Mutating a nanobody against a nucleoside diphosphate kinase regulator

The surface that the starting nanobody covered on its target, a nucleoside diphosphate kinase regulator from Sphingomonadales, was made of helices, strands and loops. It mixed aliphatic and aromatic side chains with prolines, a serine and several charged residues. Nothing was measured in the laboratory: all structures and binding outcomes here were computed.

Target sequence: MPSATQKAATRKPVIHISESDYDRIADLALRMERNSPDLAQQVLSEIDRARVHPDAKLPGNVVRIGSEVEFLDESSDTRRRVRLVMPFKADIAAGRISVMTSVGAGLIGLSEGQEINWPCPDGRPRVLRILAVVQSPEDEAAA

Starting nanobody: QVQLVESGGGLVQPGRSLRLSCAASGYDFDLYDMAWYRQAPGKQRELVASISVRGSTSYADSVKGRFTISRDNGKNTVYLQMNSLKPEDTAVYYCNVLGSNYWGQGTQVTVSS

Predicted structure:
Amino acid sequence: MPSATQKAATRKPVIHISESDYDRIADLALRMERNSPDLAQQVLSEIDRARVHPDAKLPGNVVRIGSEVEFLDESSDTRRRVRLVMPFKADIAAGRISVMTSVGAGLIGLSEGQEINWPCPDGRPRVLRILAVVQSPEDEAAA
Amino acid sequence: QVQLVESGGGLVQPGRSLRLSCAASGYDFDLYDMAWYRQAPGKQRELVASISVRGSTSYADSVKGRFTISRDNGKNTVYLQMNSLKPEDTAVYYCNVLGSNYWGQGTQVTVSS
């Protein structure tokens, strides 16, 4: 009974995305399809299931391009802080993660307090929980 | 600062195996997909294999069934197991943070009788 239900709801939380982020991410995925076809398909699949909002209507606690995100990796009890950016602004040493990475794509559209299952390479469950989302439009210009 | 250091290359006979390692530092390794590329003399660098943070893998057609990419997030290391090596696999092999300009120095693999 419990194993048969598999908690499918915990795997695919409802996500929210602005119209502009949807357009930018879709364009990026199409441009990268030649070099990273599996990632491009993952990204397109994620945004196709998202609820799209006008930019002004997107809730402020939702991860968007430009957001600084603090999350807890519950498997290691480690807090992580990243800023989600467009690929050309990426700087992995400074914690600026491109939206066109599997983790960056997985964060887009989540809200504070949400969790996602992010399996380890060996198949063990790994839960990431969003602790804080800080919107900072000026950080996009600083890159 | 980001460092990627490849090792495990060498000279081997056709049909033999090698295991490459890439030690990563200076960033949150377990947040990024990783890849192996190779470049033979006179040719463009080509993607050989990639592995996501979740362990999903992808391979070039020329190496499917012979090469296996893996990662150990506890050791910040990505591996490439190369079986049934052919002379056509001769190249410098590079570790890469997938989708980025962060590259290792490369390790030479030479397959010849």

Residues are numbered sequentially along each chain, not by an antibody scheme. At the start, the binder's Val2, Tyr27, Tyr32, Val97 and Tyr102 gathered around target Ile92, while its Val53 and Arg54 lay against target Trp118. Each mutant was made from, and compared with, the best design so far, called the reference. All mutations were in the binder.

Asp33→Ser in CDR1 with Tyr102→Ala in CDR3 gave a large predicted loss. Asp33 had hydrogen-bonded to target Ser102, and the Tyr102 ring had rested on target Ile92. Shorter side chains may have fallen short of both partners, but the mutant could not be placed reliably on the target.

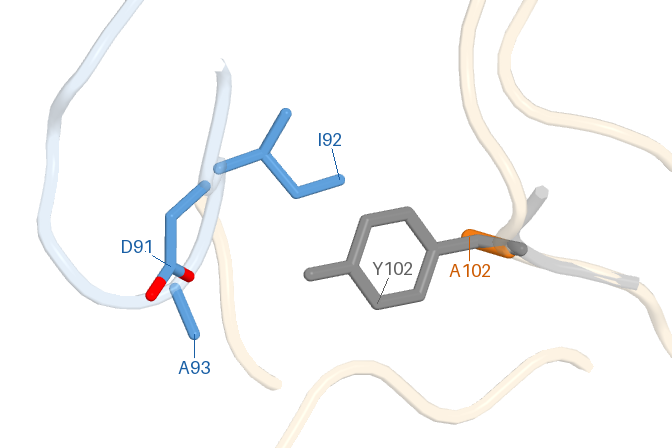
Tyr102→Ala near target Asp91, Ile92 and Ala93, with the mutant laid onto the reference pose, the old side chain gray, the new one orange and target residues blue. Here and below, any dashes link polar atoms that lie close in one sampled model; the text counts only contacts that most of the models share.

Asp30→Ser in CDR1 with Ser100→Glu in CDR3 left predicted affinity about the same. Asp30 had formed salt bridges with target Arg80 and Arg126, but sat near the like charge of target Asp73. Ser30 hydrogen-bonded to Arg126 instead, Glu100 reached target Ile92, and binder Asp28 settled against Arg80. These gains and losses may have cancelled, and the mutations were not kept.

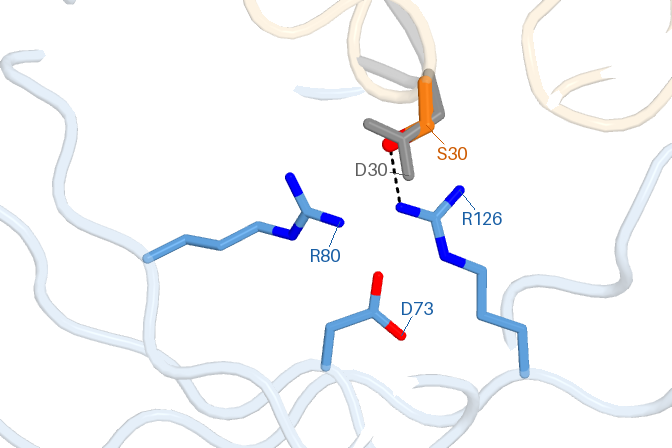
Asp30→Ser beside target Asp73, Arg80 and Arg126.

With Asp33→Tyr and Tyr102→Leu, the modelled interaction got much weaker. No trustworthy binding arrangement emerged. A bulky ring may have fitted poorly where Asp33 had bonded to target Ser102, and leucine may have covered target Ile92 less well than tyrosine.

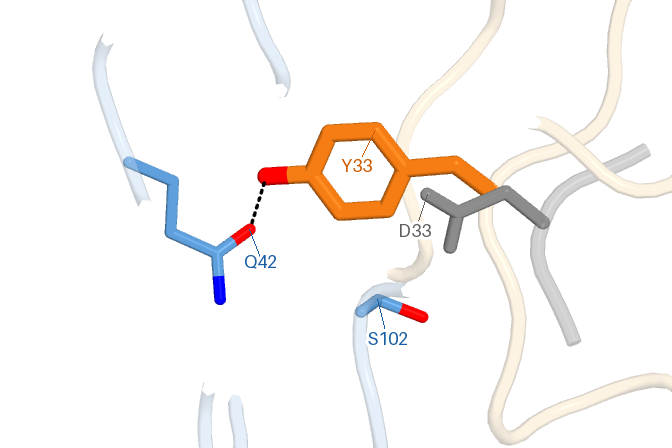
Asp33→Tyr near target Gln42 and Ser102.

The CDR2 mutant Ser52→Thr, Arg54→Phe and Ser56→Arg came out ahead in the prediction and became the reference. Arg54 had lain against target Trp118 and Pro119, whereas Phe54 engaged only Trp118. Thr52, like the serine before it, just grazed target Ser102. Arg56 newly brushed target Asp38, and binder Arg71 lost its contact with target Pro121. Pairing an aromatic ring with the tryptophan is a plausible source of the gain, although no mutation was tested alone.

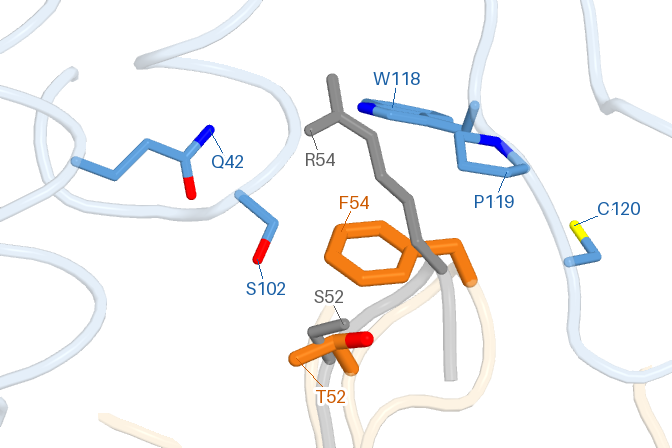
Arg54→Phe and Ser52→Thr with target Gln42, Ser102, Trp118, Pro119 and Cys120.

Asp30→Asn with Leu31→Phe decreased predicted affinity sharply. Asn30 kept a backbone hydrogen bond to target Arg126 but gave up the salt bridges, while binder Asp28 gained one with target Arg80. Leu31 had touched target Phe71, and Phe31 pressed against Arg80 and Arg126 as well. Since serine had been tolerated at position 30, crowding by the larger ring is a reasonable suspicion.

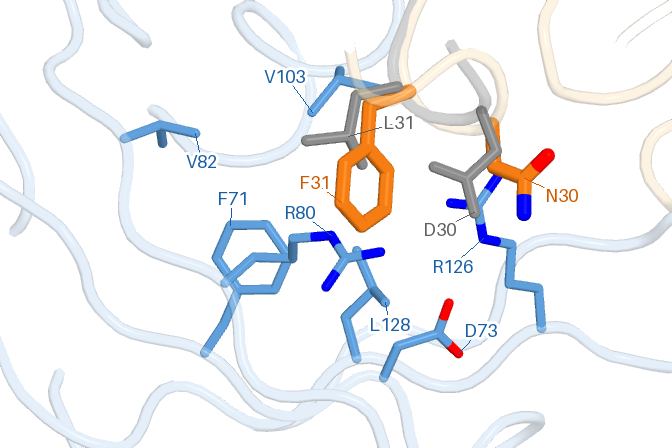
Leu31→Phe and Asp30→Asn among target residues including Phe71, Asp73, Arg80 and Arg126.

Asp30→Ser and Ser100→Glu, tried again on the reference with the altered CDR2, produced a predicted gain and were carried forward. Ser30 kept the backbone hydrogen bond to target Arg126 and hydrogen-bonded to target Arg80, while Glu100 again met target Ile92. This time binder Asp28 formed a salt bridge with Arg80 as well as leaning on it. Keeping a charge pair while removing the repulsion near target Asp73 may explain the gain. The value of the same mutations thus depended on the rest of the binder.

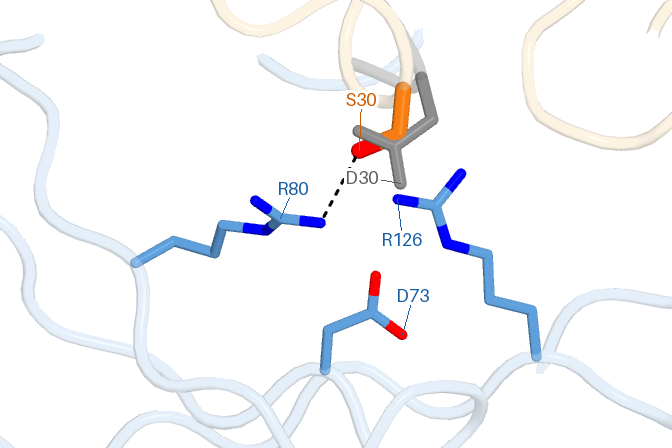
Asp30→Ser with target Asp73, Arg80 and Arg126.

Leu98→Lys and Gly99→Tyr in CDR3 made the modelled interaction stronger, and both entered the reference. Neither original residue had held a lasting contact with the target, and nor did Lys98. Tyr99, however, spread across target Met32, Ser36, Leu39 and Thr101. Its ring and hydroxyl suit such a partly greasy, partly polar patch, making it the likelier contributor.

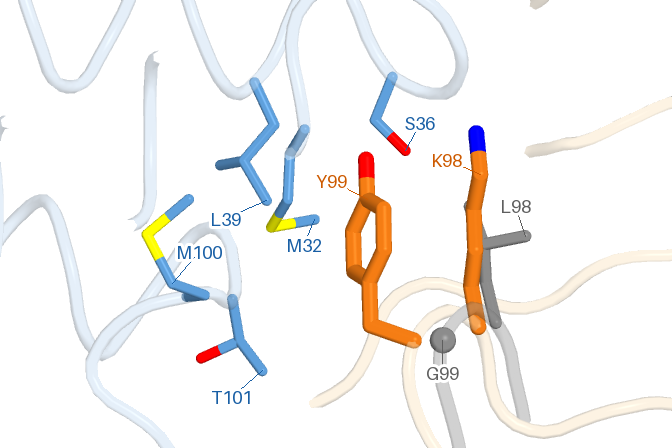
Gly99→Tyr and Leu98→Lys with target Met32, Ser36, Leu39, Met100 and Thr101.

The mutant carrying Ser30→Tyr and Leu31→His was expected to be a much weaker binder. Position 30 lost its hydrogen bonds to target Arg80 and Arg126, and the tyrosine lay along target Pro119, Cys120 and Pro121. His31 left target Phe71 for Ile97 and Trp118, hydrogen-bonding to the latter. Binder Phe54 picked up Pro119, but Val53 lost a backbone hydrogen bond to Arg126. The new contacts apparently could not replace those around the arginines and Phe71.

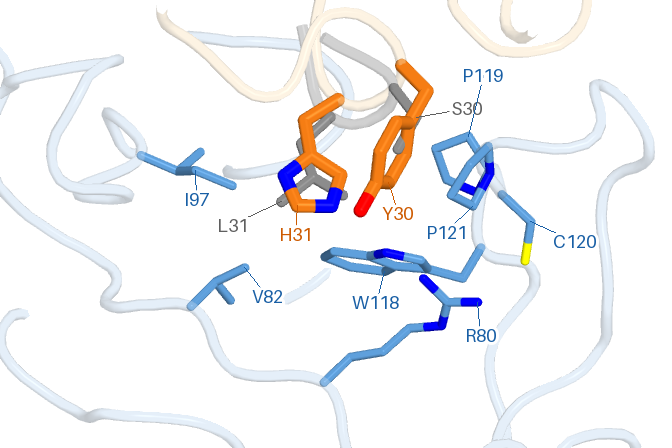
Leu31→His and Ser30→Tyr near target residues including Arg80, Ile97, Trp118 and Pro119.

Ser30→Tyr paired with Asp33→Ser came out far behind in the prediction. Its position on the target was too uncertain to read contacts from. Both replaced residues had made hydrogen bonds, Ser30 to the target arginines and Asp33 to target Ser102, so CDR1 may have lost its polar anchors.

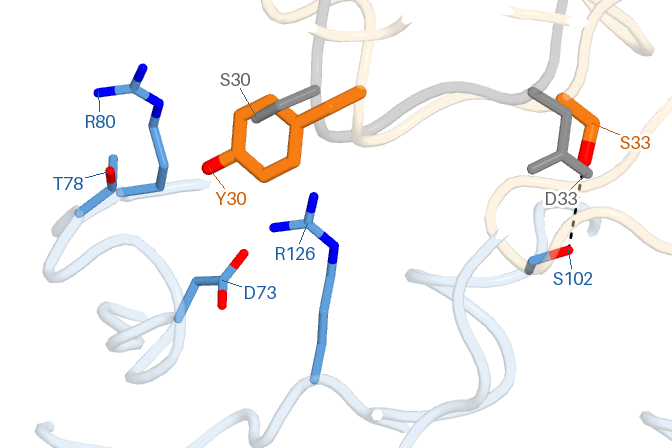
Ser30→Tyr and Asp33→Ser with target Asp73, Thr78, Arg80, Ser102 and Arg126.

Leu31→Trp, Phe54→Leu and Tyr102→Lys together caused a steep predicted loss, with no dependable model of the complex. The original residues had rested on target Phe71, Trp118 and Ile92, respectively. Added bulk at the first site, a missing ring at the second or a charge at the third could each have been responsible.

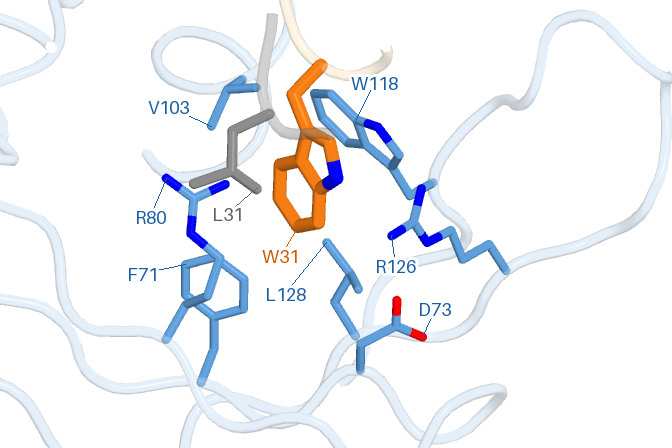
Leu31→Trp among target residues including Phe71, Arg80, Val103 and Trp118.

Phe54→Arg and Tyr99→Gly restored two starting residues, and predicted affinity decreased greatly. Arg54 contacted target Trp118 and Pro119 again, but Gly99 left the patch around target Met32 and Leu39 uncovered. Binder Leu31 gained target Val103, while Val53 lost its backbone bond to target Arg126. This supported the value of the two aromatic residues taken together, without showing each one's share.

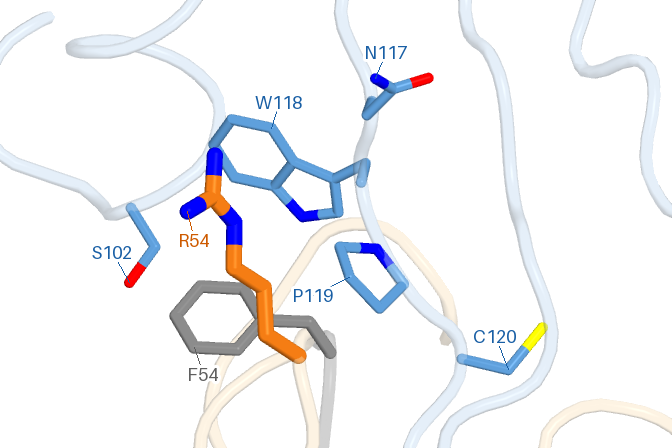
Phe54→Arg beside target Ser102, Asn117, Trp118, Pro119 and Cys120.

With Gly26→Ile, Tyr32→Leu and Arg56→Trp, the modelled interaction became far weaker. Arg56 had only skimmed target Pro121, whereas Trp56 covered Pro119 through Pro121 and hydrogen-bonded to the Pro119 backbone. Binder Asp33 and Phe54 also gained contacts. However, Leu32 kept target Ile92 but lost Ile97, and position 26 merely traded a glancing touch on target Ala93 for one on Ile92. Binder Val2, Tyr27 and Val97 all came away from Ile92, and loosening that cluster probably outweighed the additions.

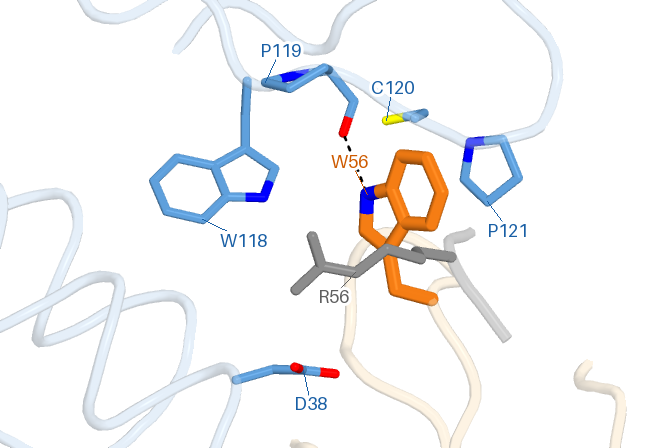
Arg56→Trp with target Asp38, Trp118, Pro119, Cys120 and Pro121.

The combination of Phe54→Leu, Val97→Met and Tyr102→Glu was expected to bind much more weakly, and its orientation remained unresolved. It removed the ring facing target Trp118 and put a longer side chain and a negative charge at positions that had bordered target Ile92, possibly disturbing both hydrophobic sites.

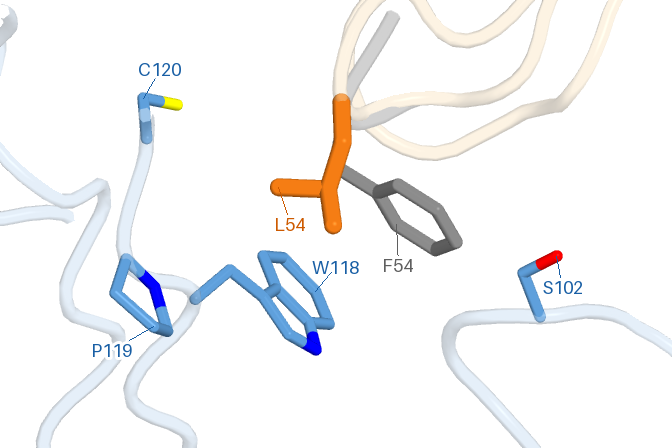
Phe54→Leu near target Ser102, Trp118, Pro119 and Cys120.

Leu31→Pro, Thr52→Tyr and Tyr102→Phe brought a heavy predicted loss. Leu31 had contacted target Phe71 and Tyr102 target Ile92, while Thr52 had no stable partner. Proline may have distorted CDR1, or tyrosine crowded CDR2, but without a credible structure the cause stayed open.

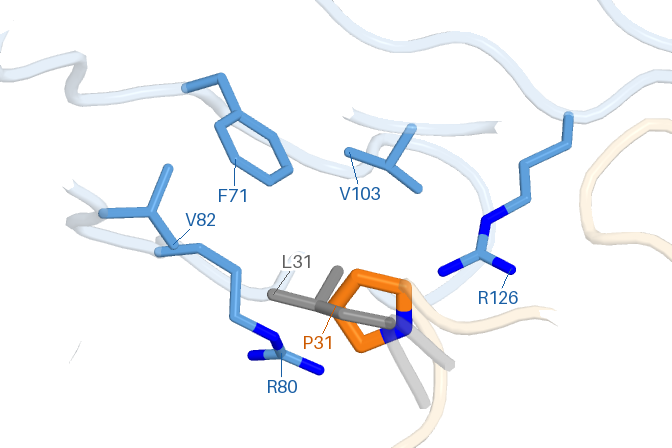
Leu31→Pro with target Phe71, Arg80, Val82, Val103 and Arg126.

Tyr27→Glu with Tyr102→Leu came out behind in the prediction. Glu27 still lay against target Ile92, but Leu102 scarcely reached it and binder Glu100 lost it. Binder Phe29 gained a contact with Ile92, as did Leu31 with target Val103. The two tyrosine rings probably enclosed the isoleucine better than their replacements.

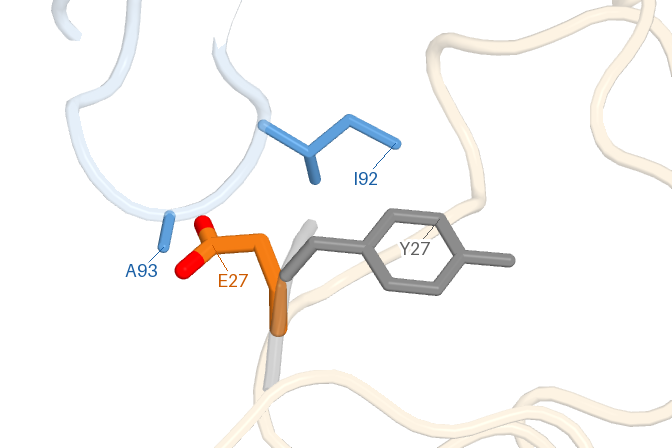
Tyr27→Glu beside target Ile92 and Ala93.

The best design overall carried Asp30→Ser, Ser52→Thr, Arg54→Phe, Ser56→Arg, Leu98→Lys, Gly99→Tyr and Ser100→Glu. Its interface was modelled with confidence, and it was expected to be a much stronger binder than the starting nanobody.

Final sequence: QVQLVESGGGLVQPGRSLRLSCAASGYDFSLYDMAWYRQAPGKQRELVASITVFGRTSYADSVKGRFTISRDNGKNTVYLQMNSLKPEDTAVYYCNVKYENYWGQGTQVTVSS

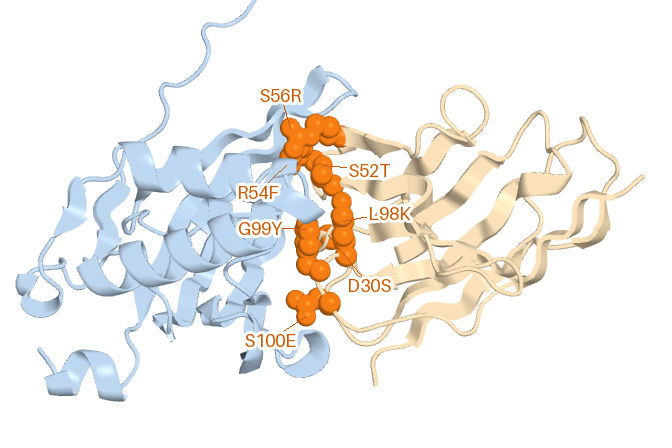
The whole final complex, with the target pale blue, the binder pale orange and the side chains that differ from the start as orange spheres.

Against this target, the predictions favored enclosing target Ile92 with the binder's Val2, Tyr27, Tyr32, Val97, Glu100 and Tyr102. They also favored aromatic side chains at binder position 54, against target Trp118, and position 99, across target Met32, Ser36, Leu39 and Thr101. In CDR1, the preferred arrangement had Asp28 and a small, polar Ser30 facing target Arg80, Leu31 on target Phe71, and Asp33 bonded to target Ser102.

The changes to avoid were bulky rings at binder positions 30 and 31, replacement of Asp33 or Tyr102, and new contacts gained at the expense of the cluster around target Ile92. Every mutant carried several mutations, so these preferences for individual positions remain inferences.